Researcher: The target is Zinc finger BED domain-containing protein 5, possibly just one domain of it: MHQDIPENLKTLPLSDSTVKRRIDEMAVNIEKNLISILQNSSFSMQLDESTLADNNALLMACVHYFDENNTLQEEMLFAIKLITDTRGLSIFNIVKSYFTKNNIPLNNIVACLLMKHHQW

The starting nanobody, numbered sequentially along its chain, is: QVQLVESGGGLVQAGGSLRLSCVVSGSDAPISYAGWYRQAPGKQRELVAAIRNESRTGYVDSVKGRFTISKDNAKKTVYLQMNSLKPEDTADYFCNLTFKDDPFTIVWGQGTQVTVSS

Computed backbone of the complex, before any changes:
């Protein structure tokens, strides 16, 4: 779960590169927190596919879960570009691969919806 | 084959109430999860209320305190009670649900239109 510290961290100047690294570390922490929620609670999933200008598809995955106050939260989990040679079952394989990589039990999915038409 | 039929929509004044129903056919299994979604013209379909098991419900902030989701397994029906309706609630409303051990239900009904006039 922890990101390895780069070997050359001590060579980075205390400048814009340090600020950019701090921002990237915050983005990784946000994703780790979401993954931890999904590992430990039930959620539903909404999958949307849209067509990009190069005729490739973009697969966007959002999840819905209840927070501590029973408020429905919606978070984008991933957005992955699909190459044009991708077939229909590849969406399921992409989702399964993401969940396996991040140790999210498939049994935590209480609903998975694929939208019938592409989003803008 | 599972089929979902939404009903109970209509035209209502702001501040009014409607009760939506979603009747399930094609399965006798108990409903384990249900959600109500809405889609306004030109917008994406959004989940606004969900029920897991018989006791736990959740809502987005914009409807919390005004909408109540419930289910009746004997009638194979999921409900959305909508109170204190606002013009912003105008949309087509859709339900979706799963049965125990089958989370991949991809059937949508035709929806039911709710129009809230100011």
């Amino acid at each position: 779960m922890h990101q390895d510290i780069p070997e050359n961290l001590k060579t980075l100047p205390l400048s814009d590169s340090t600020v950019k690294r701090r921002i990237d570390e915050m983005a990784v922490n946000i994703e780790k927190n979401l993954i931890s929620i999904l590992q430990n609670s039930s959620f539903s999933m909404q999958l949307d596919e849209s067509t990009l200008a190069d005729n490739n598809a973009l697969l966007m995955a959002c999840v819905h879960y209840f927070d501590e106050n029973n408020t429905l939260q919606e978070e984008m989990l991933f957005a992955i570009k699909l190459i044009t040679d991708t077939r229909g079952l590849s969406i399921f394989n992409i989702v399964k691969s993401y969940f396996t990589k991040n140790n999210i039990p498939l049994n935590n999915i209480v609903a998975c919806l694929l939208m019938k038409h592409h989003q803008w | 084959q599972v089929q979902l039929v939404e009903s109970g929509g209509g035209l209502v004044q702001a501040g009014g109430s409607l009760r939506l129903s979603c009747v399930v056919s094609g399965s006798d299994a108990p409903i384990s999860y249900a959600g109500w979604y809405r889609q306004a013209p030109g917008k994406q379909r959004e989940l606004v209320a969900a029920i897991r098991n018989e006791s736990r419900t959740g809502y987005v902030d914009s409807v919390k305190g005004r909408f109540t989701i419930s289910k009746d397994n004997a009638k194979k029906t999921v409900y959305l009670q909508m109170n204190s309706l606002k013009p912003e609630d105008t949309a087509d409303y859709f339900c979706n649900l799963t049965f125990k051990d089958d989370p991949f239900t991809i059937v949508w009904g035709q929806g039911t239109q709710v129009t809230v006039s100011s």

Modeller: Every structure and outcome here comes from computation, and none from an assay.

Researcher: With the starting design as the template, is the Y33L/Y59K variant predicted to bind more tightly?

Modeller: No, far less tightly. In the template, Y33 of CDR1 hydrogen-bonds to the target's S44 and rests against V110 and A111, while Y59 of CDR2 pairs backbone to backbone with the target's N70 and L72. Leucine lacks tyrosine's ring and hydroxyl, but the variant has no reliable placement, and either mutation could be responsible.

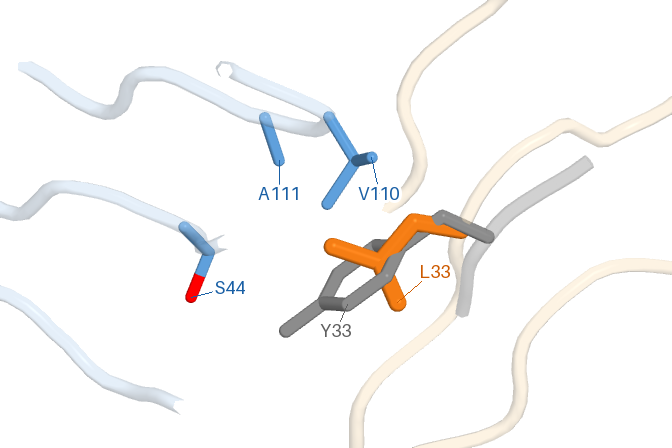
Y33L laid onto the template's pose near target S44, V110 and A111, with the old side chain gray, the new one orange and target residues blue. These views use one predicted model apiece and draw its polar contacts as dashes; the description keeps to bonds found in a majority of the models.

Researcher: With Y59K alone, does predicted binding go down?

Modeller: Yes, steeply, again without a dependable pose. This mutation is enough by itself, so the previous step says little about Y33L. Lysine could make the same backbone hydrogen bonds, so those contacts don't explain the loss. Perhaps the ring helps hold this stretch of the binder in shape.

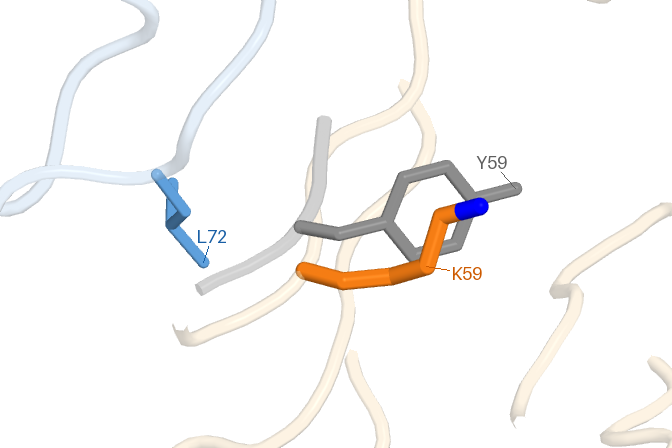
Y59K beside target L72.

Researcher: Which direction does modelled binding move with Y33F/Y59T?

Modeller: Sharply downward, and the binder's position becomes uncertain. Phenylalanine keeps the ring at 33 but cannot hydrogen-bond to the target's S44. Threonine removes the ring at 59, a position already shown to be sensitive, so the hydroxyl cannot be singled out.

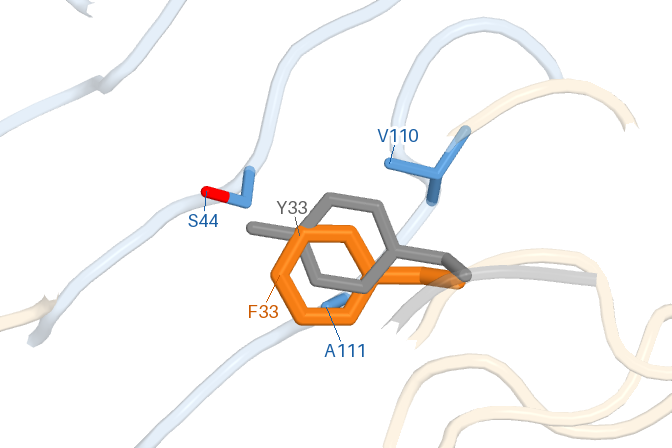
Y33F near target S44, V110 and A111.

Researcher: If I drop N96D/P103Y from the panel, would I miss a better predicted binder?

Modeller: No, computed binding falls a long way, with no trustworthy pose. Both positions are in CDR3. N96 lies against the target's L113, an unpromising neighbour for a charged aspartate. P103 touches the target's V110 and pairs with the backbone of C112, an arrangement a bulky, less constrained tyrosine might upset. Their effects cannot be separated.

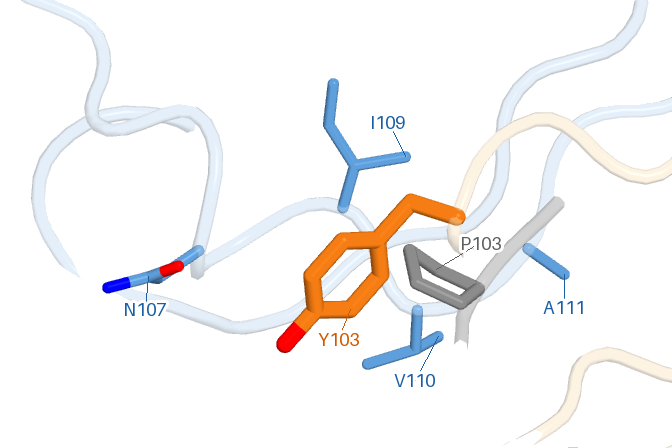
P103Y near target N107, I109, V110 and A111.

Researcher: If the binder carries S32L/N96L, is its binding expected to get stronger?

Modeller: Yes, it is predicted to strengthen, and this becomes the template. S32 in CDR1 has no consistent partner, whereas L32 reaches the target's V110. L96 keeps the contact with L113, now matching one hydrophobic side chain with another. The binder's I106 also meets L113, while Y33 loses its hydrogen bond to S44. Better nonpolar coverage plausibly explains the gain, though the credit belongs to the pair.

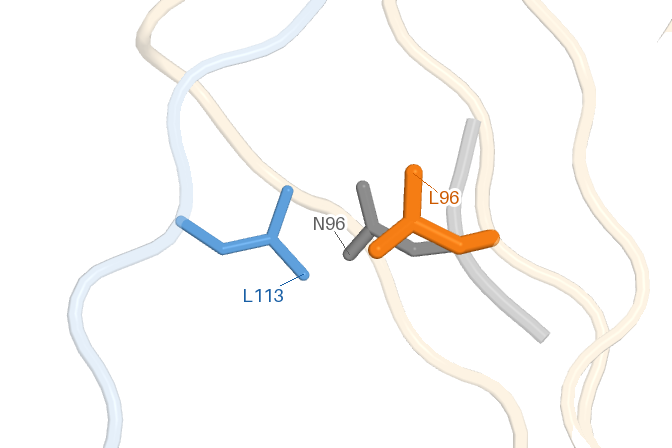
N96L beside target L113.

Researcher: Is Y33W/G58Q predicted to be better, worse or a tie?

Modeller: Much worse, with no settled pose. Y33 now fits against the target's S44, V110 and A111, and G58 in CDR2 only grazes F66, N70 and L72. Both mutations add bulk, so crowding at either site is possible.

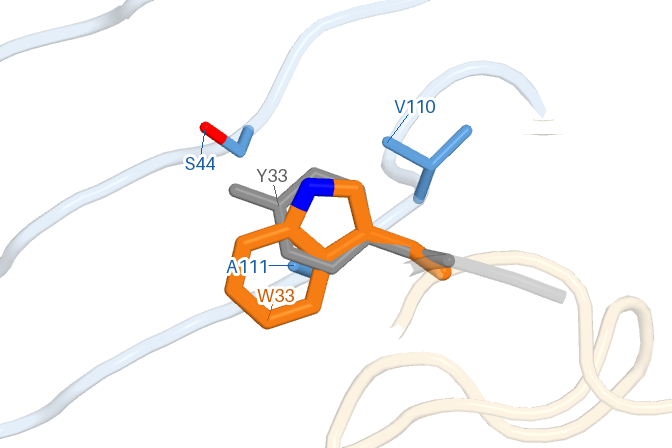
Y33W near target S44, V110 and A111.

Researcher: Does R52F/G58F bind more tightly than the template in the prediction?

Modeller: No, far less tightly, and it cannot be placed with confidence. R52 in CDR2 hydrogen-bonds to the backbone of the target's S42 and lies along F66 and V110. Phenylalanine could suit those nonpolar neighbours but cannot make that bond. Position 58 again receives a large side chain where glycine has none, which may be the problem instead.

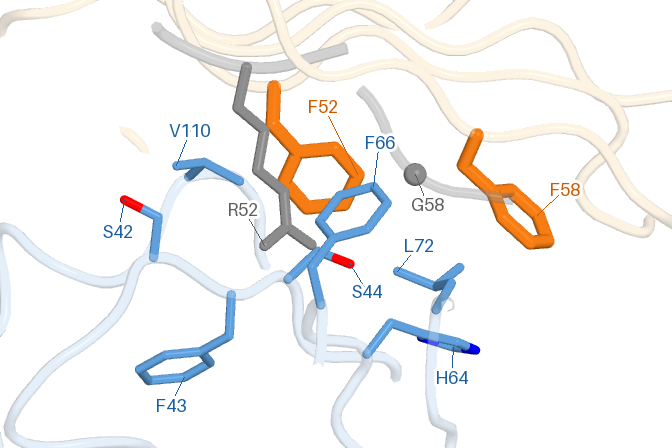
R52F/G58F among target S42, H64, F66, L72 and V110.

Researcher: After P103D, does computed binding decline?

Modeller: Yes, severely, and no convincing pose remains. This isolates the binder's P103. I infer that its rigid ring shapes CDR3 for backbone pairing with the target's C112 while covering V110. Aspartate loosens that constraint and brings charge to a hydrophobic surface. The tyrosine tried earlier also lacks proline's rigidity.

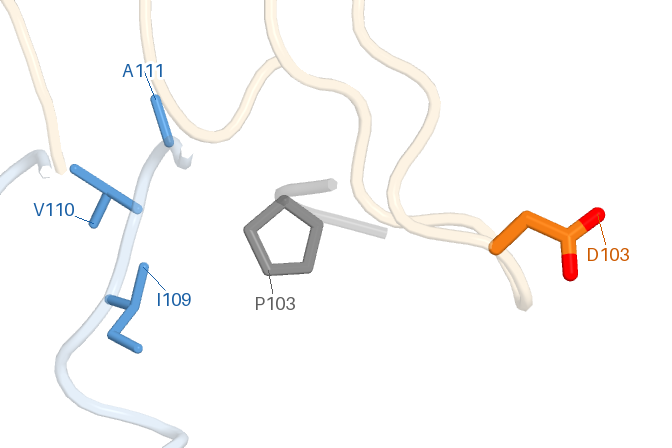
P103D laid onto the template's pose near target I109, V110 and A111.

Researcher: Which way does predicted binding go with T98Y/F104Y?

Modeller: Far downward, leaving the pose unresolved. In CDR3, T98 hydrogen-bonds to the backbone of the target's V110 and touches A111, while F104 nestles against F92 and C112. Tyrosine at 98 may be too long to reproduce that close bond, and at 104 it adds a hydroxyl among nonpolar partners. Either could be costly.

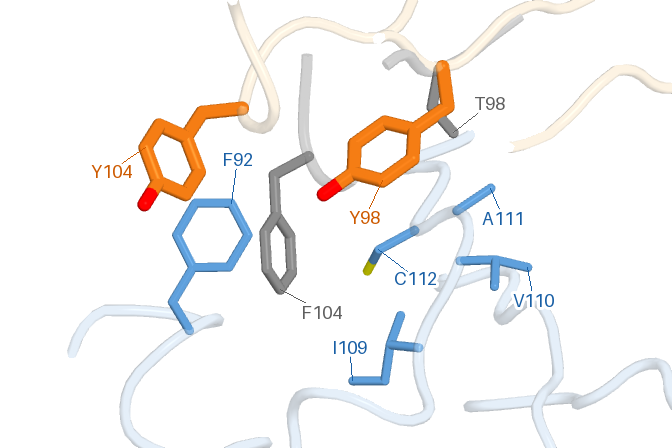
T98Y/F104Y laid onto the template's pose near target F92, I109, V110, A111 and C112.

Researcher: Would leaving out R52K/T98V mean missing a stronger predicted binder?

Modeller: No, expected binding drops heavily, and the placement is unreliable. Lysine keeps the charge at 52 but loses arginine's flat tip. Valine is about threonine's size but has no hydroxyl to offer the backbone of the target's V110. That makes T98's polarity a suspect, though it is not tested alone.

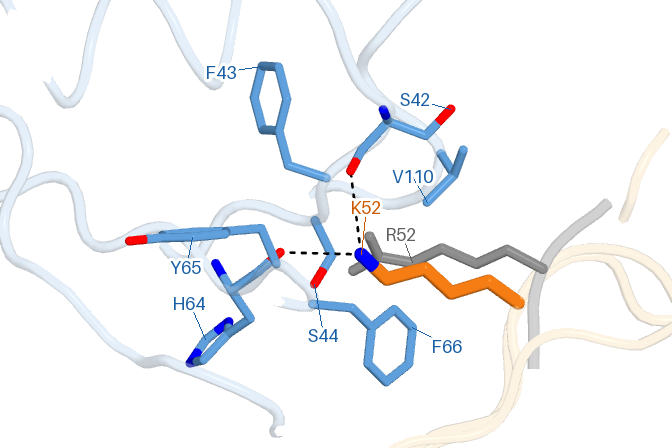
R52K near target S42, F66 and V110.

Researcher: Would L32V/I106F strengthen modelled binding?

Modeller: No, it is predicted to weaken. The shorter V32 no longer holds contact with the target's V110. In CDR3, I106 touches both C112 and L113 of the target, whereas F106 keeps only L113. The loss at 32 fits the idea that leucine's reach matters, but phenylalanine may contribute too.

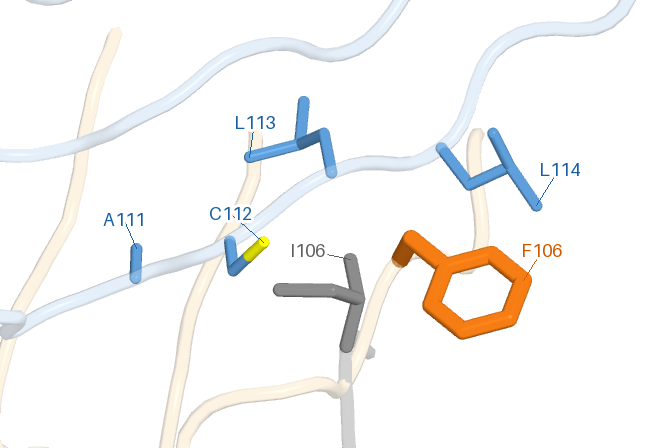
I106F near target A111, C112, L113 and L114.

Researcher: How does the prediction rate R52Y/T57A: better, worse or a tie?

Modeller: Better, and it becomes the template. Y52 lies against the target's S42, F66 and V110, as arginine does, although the hydrogen bond to S42 is absent in this model. Position 57 in CDR2 only brushes F66 and N70 with either side chain, and the binder's A50 loses touch with L72. A ring may suit F66 and V110, but the contacts show no clear gain and neither mutation is isolated. Position 52 evidently needs no positive charge, which turns suspicion toward G58F in the R52F/G58F step.

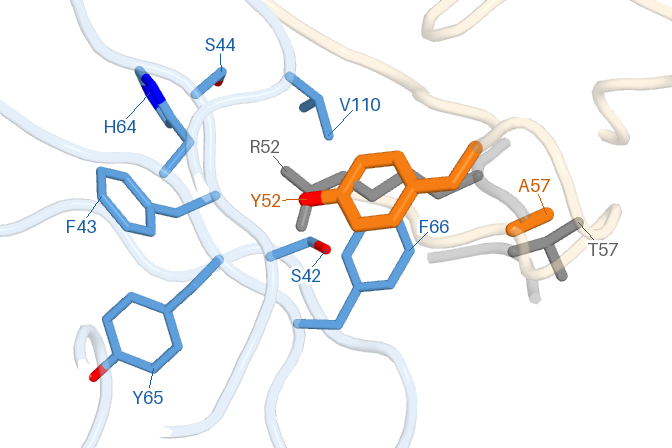
R52Y/T57A with target S42, F66 and V110 among the residues drawn.

Researcher: Is G58S/Y59W expected to bind more tightly than this template?

Modeller: No, far less tightly. S58 gains contact with the target's F66 and hydrogen bonds to the backbone of N70 and L72, but W59 loses the backbone pairing with those same residues and only skims T71 and L72. The binder's K64 loses its bonds to N69 and T71, and its A50 leaves F66. A new bond from binder Q44 to target H117 does not compensate. The original pairing appears to be worth more than its replacements.

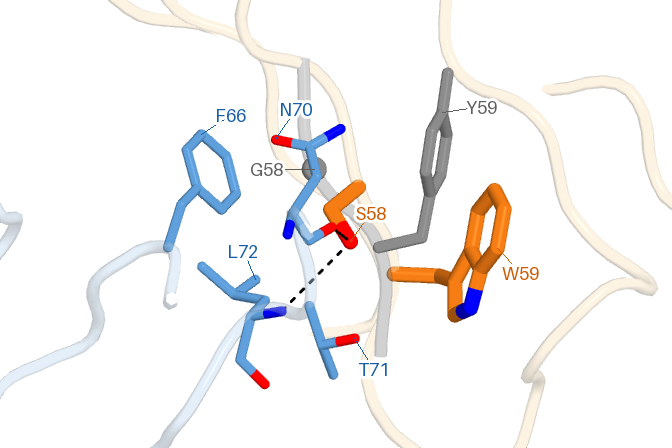
G58S/Y59W beside target F66, N70, T71 and L72.

Researcher: Does predicted binding fall with R56V/T98L?

Modeller: Yes, a great deal, with no credible pose. R56 in CDR2 leans on the target's F66 and hydrogen-bonds to N70 and the backbone of D67. Valine's side chain cannot make those bonds, and leucine at 98 removes the hydroxyl near the target's V110. Polar contacts are at stake at both sites, so the cause stays open.

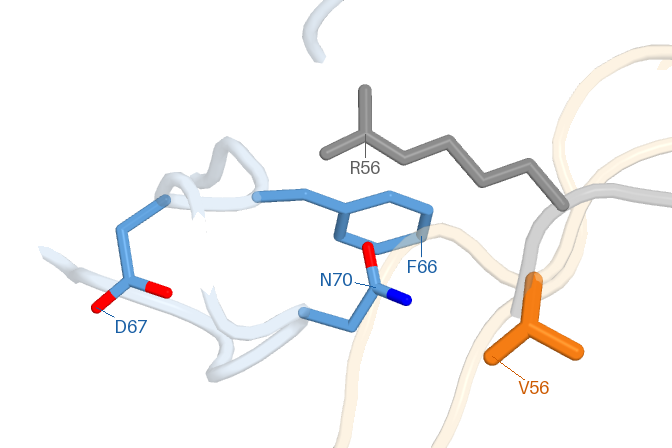
R56V laid onto the template's pose near target F66, D67 and N70.

Researcher: Where does computed binding move with I106P?

Modeller: Upward, and the mutation joins the template. Proline gives up isoleucine's contact with the target's L113 and only grazes C112, yet the binder's F104 now also reaches the target's I109. Since this mutation comes alone, the gain is its own. My inference is that proline shapes CDR3 so that a neighbouring residue sits better.

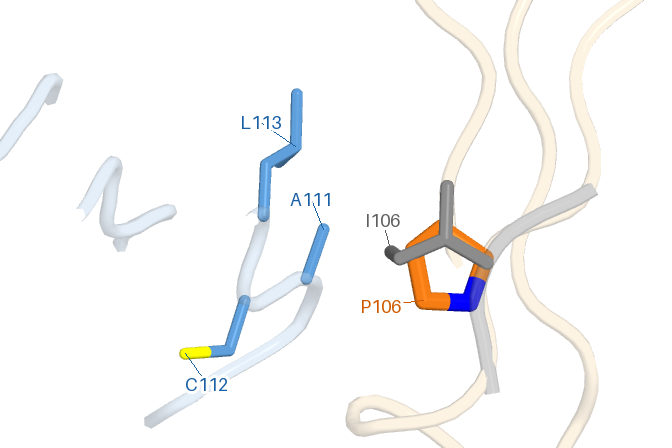
I106P near target A111, C112 and L113.

Researcher: If I set Y52T/R56M aside, do I lose a better predicted binder?

Modeller: No, it is predicted to bind about the same, so the template stays. In the current model Y52 does hydrogen-bond to the backbone of the target's S42. T52 loses that bond and the V110 contact, and M56 loses the bonds to D67 and N70, but both still touch F66. The binder's A57 gains a backbone hydrogen bond to N70, while its V60 leaves L72. Covering F66 may matter more than the lost bonds. R56 is replaceable here, which makes T98L the likelier culprit in R56V/T98L, though valine is not methionine.

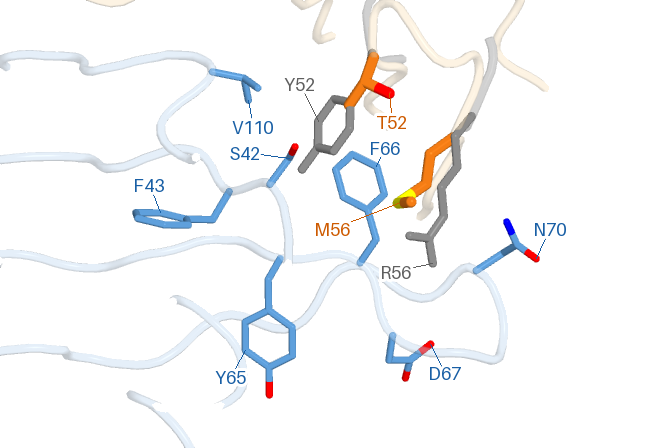
Y52T/R56M near target S42, F66, D67, N70 and V110.

Researcher: With Y59W/L96Q, would modelled binding get stronger?

Modeller: No, it is predicted to weaken. W59 keeps the backbone pairing with the target's L72 but not N70, and the polar Q96 scarcely reaches L113. The binder's Y37 also leaves L113, A50 leaves F66, and K64 loses its bond to N69. Y52 gains contact with the target's F43 and a bond to the H64 backbone, apparently too little to offset this. Both mutations erode contacts, so neither takes the blame alone.

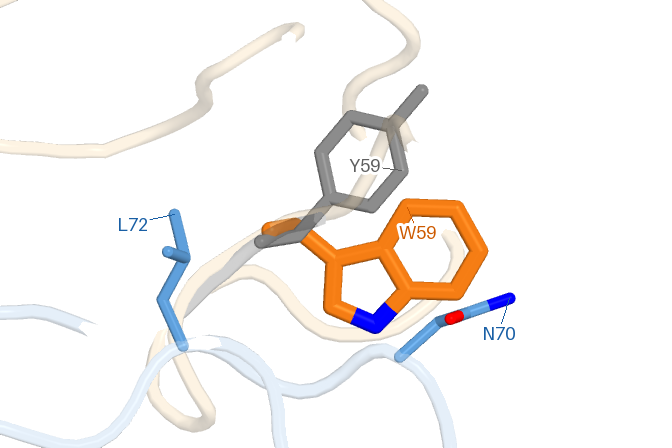
Y59W beside target N70 and L72.

Researcher: Which design comes out best overall?

Modeller: The one carrying S32L/R52Y/T57A/N96L/I106P, which has a confidently modelled interface and is predicted to bind far better than the start: QVQLVESGGGLVQAGGSLRLSCVVSGSDAPILYAGWYRQAPGKQRELVAAIYNESRAGYVDSVKGRFTISKDNAKKTVYLQMNSLKPEDTADYFCLLTFKDDPFTPVWGQGTQVTVSS

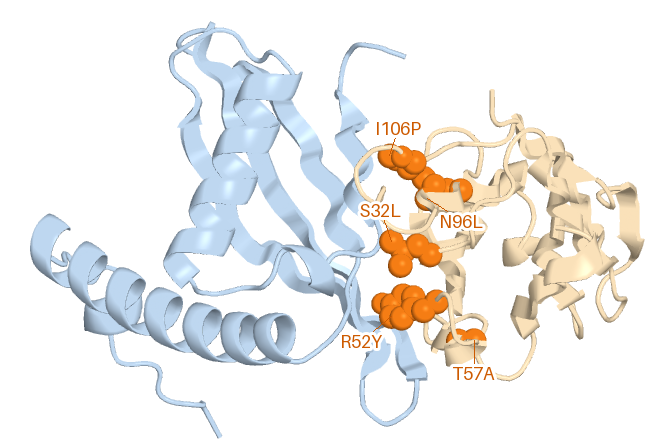
The final complex, with the target pale blue, the binder pale orange and the side chains that differ from the start as orange spheres.

Researcher: What does this target want from a binder?

Modeller: The predictions favor hydrophobic cover along the target's I109 to L113. Binder L32 and Y33 cover V110, L96 joins framework Y37 and W108 on L113, and F104 meets F92, I109 and C112. Proline is favored at 103, which pairs with the C112 backbone, and at 106, probably for loop shape. Small, polar T98 bonds to the V110 backbone and looks worth keeping, although it and Y33 are only changed alongside other positions.

On the CDR2 side, they favor Y59 pairing with the backbone of the target's N70 and L72, with binder K64 bonding nearby and glycine left at 58. Positions 52 and 56 should cover the target's F66 but need no charge.

The clearest things to avoid are lysine at 59 and aspartate at 103. Evidence from paired mutations also argues against other replacements of Y59, any replacement tried at 33, 58 or 98, a shorter side chain at 32, and polar or charged residues facing the target's L113.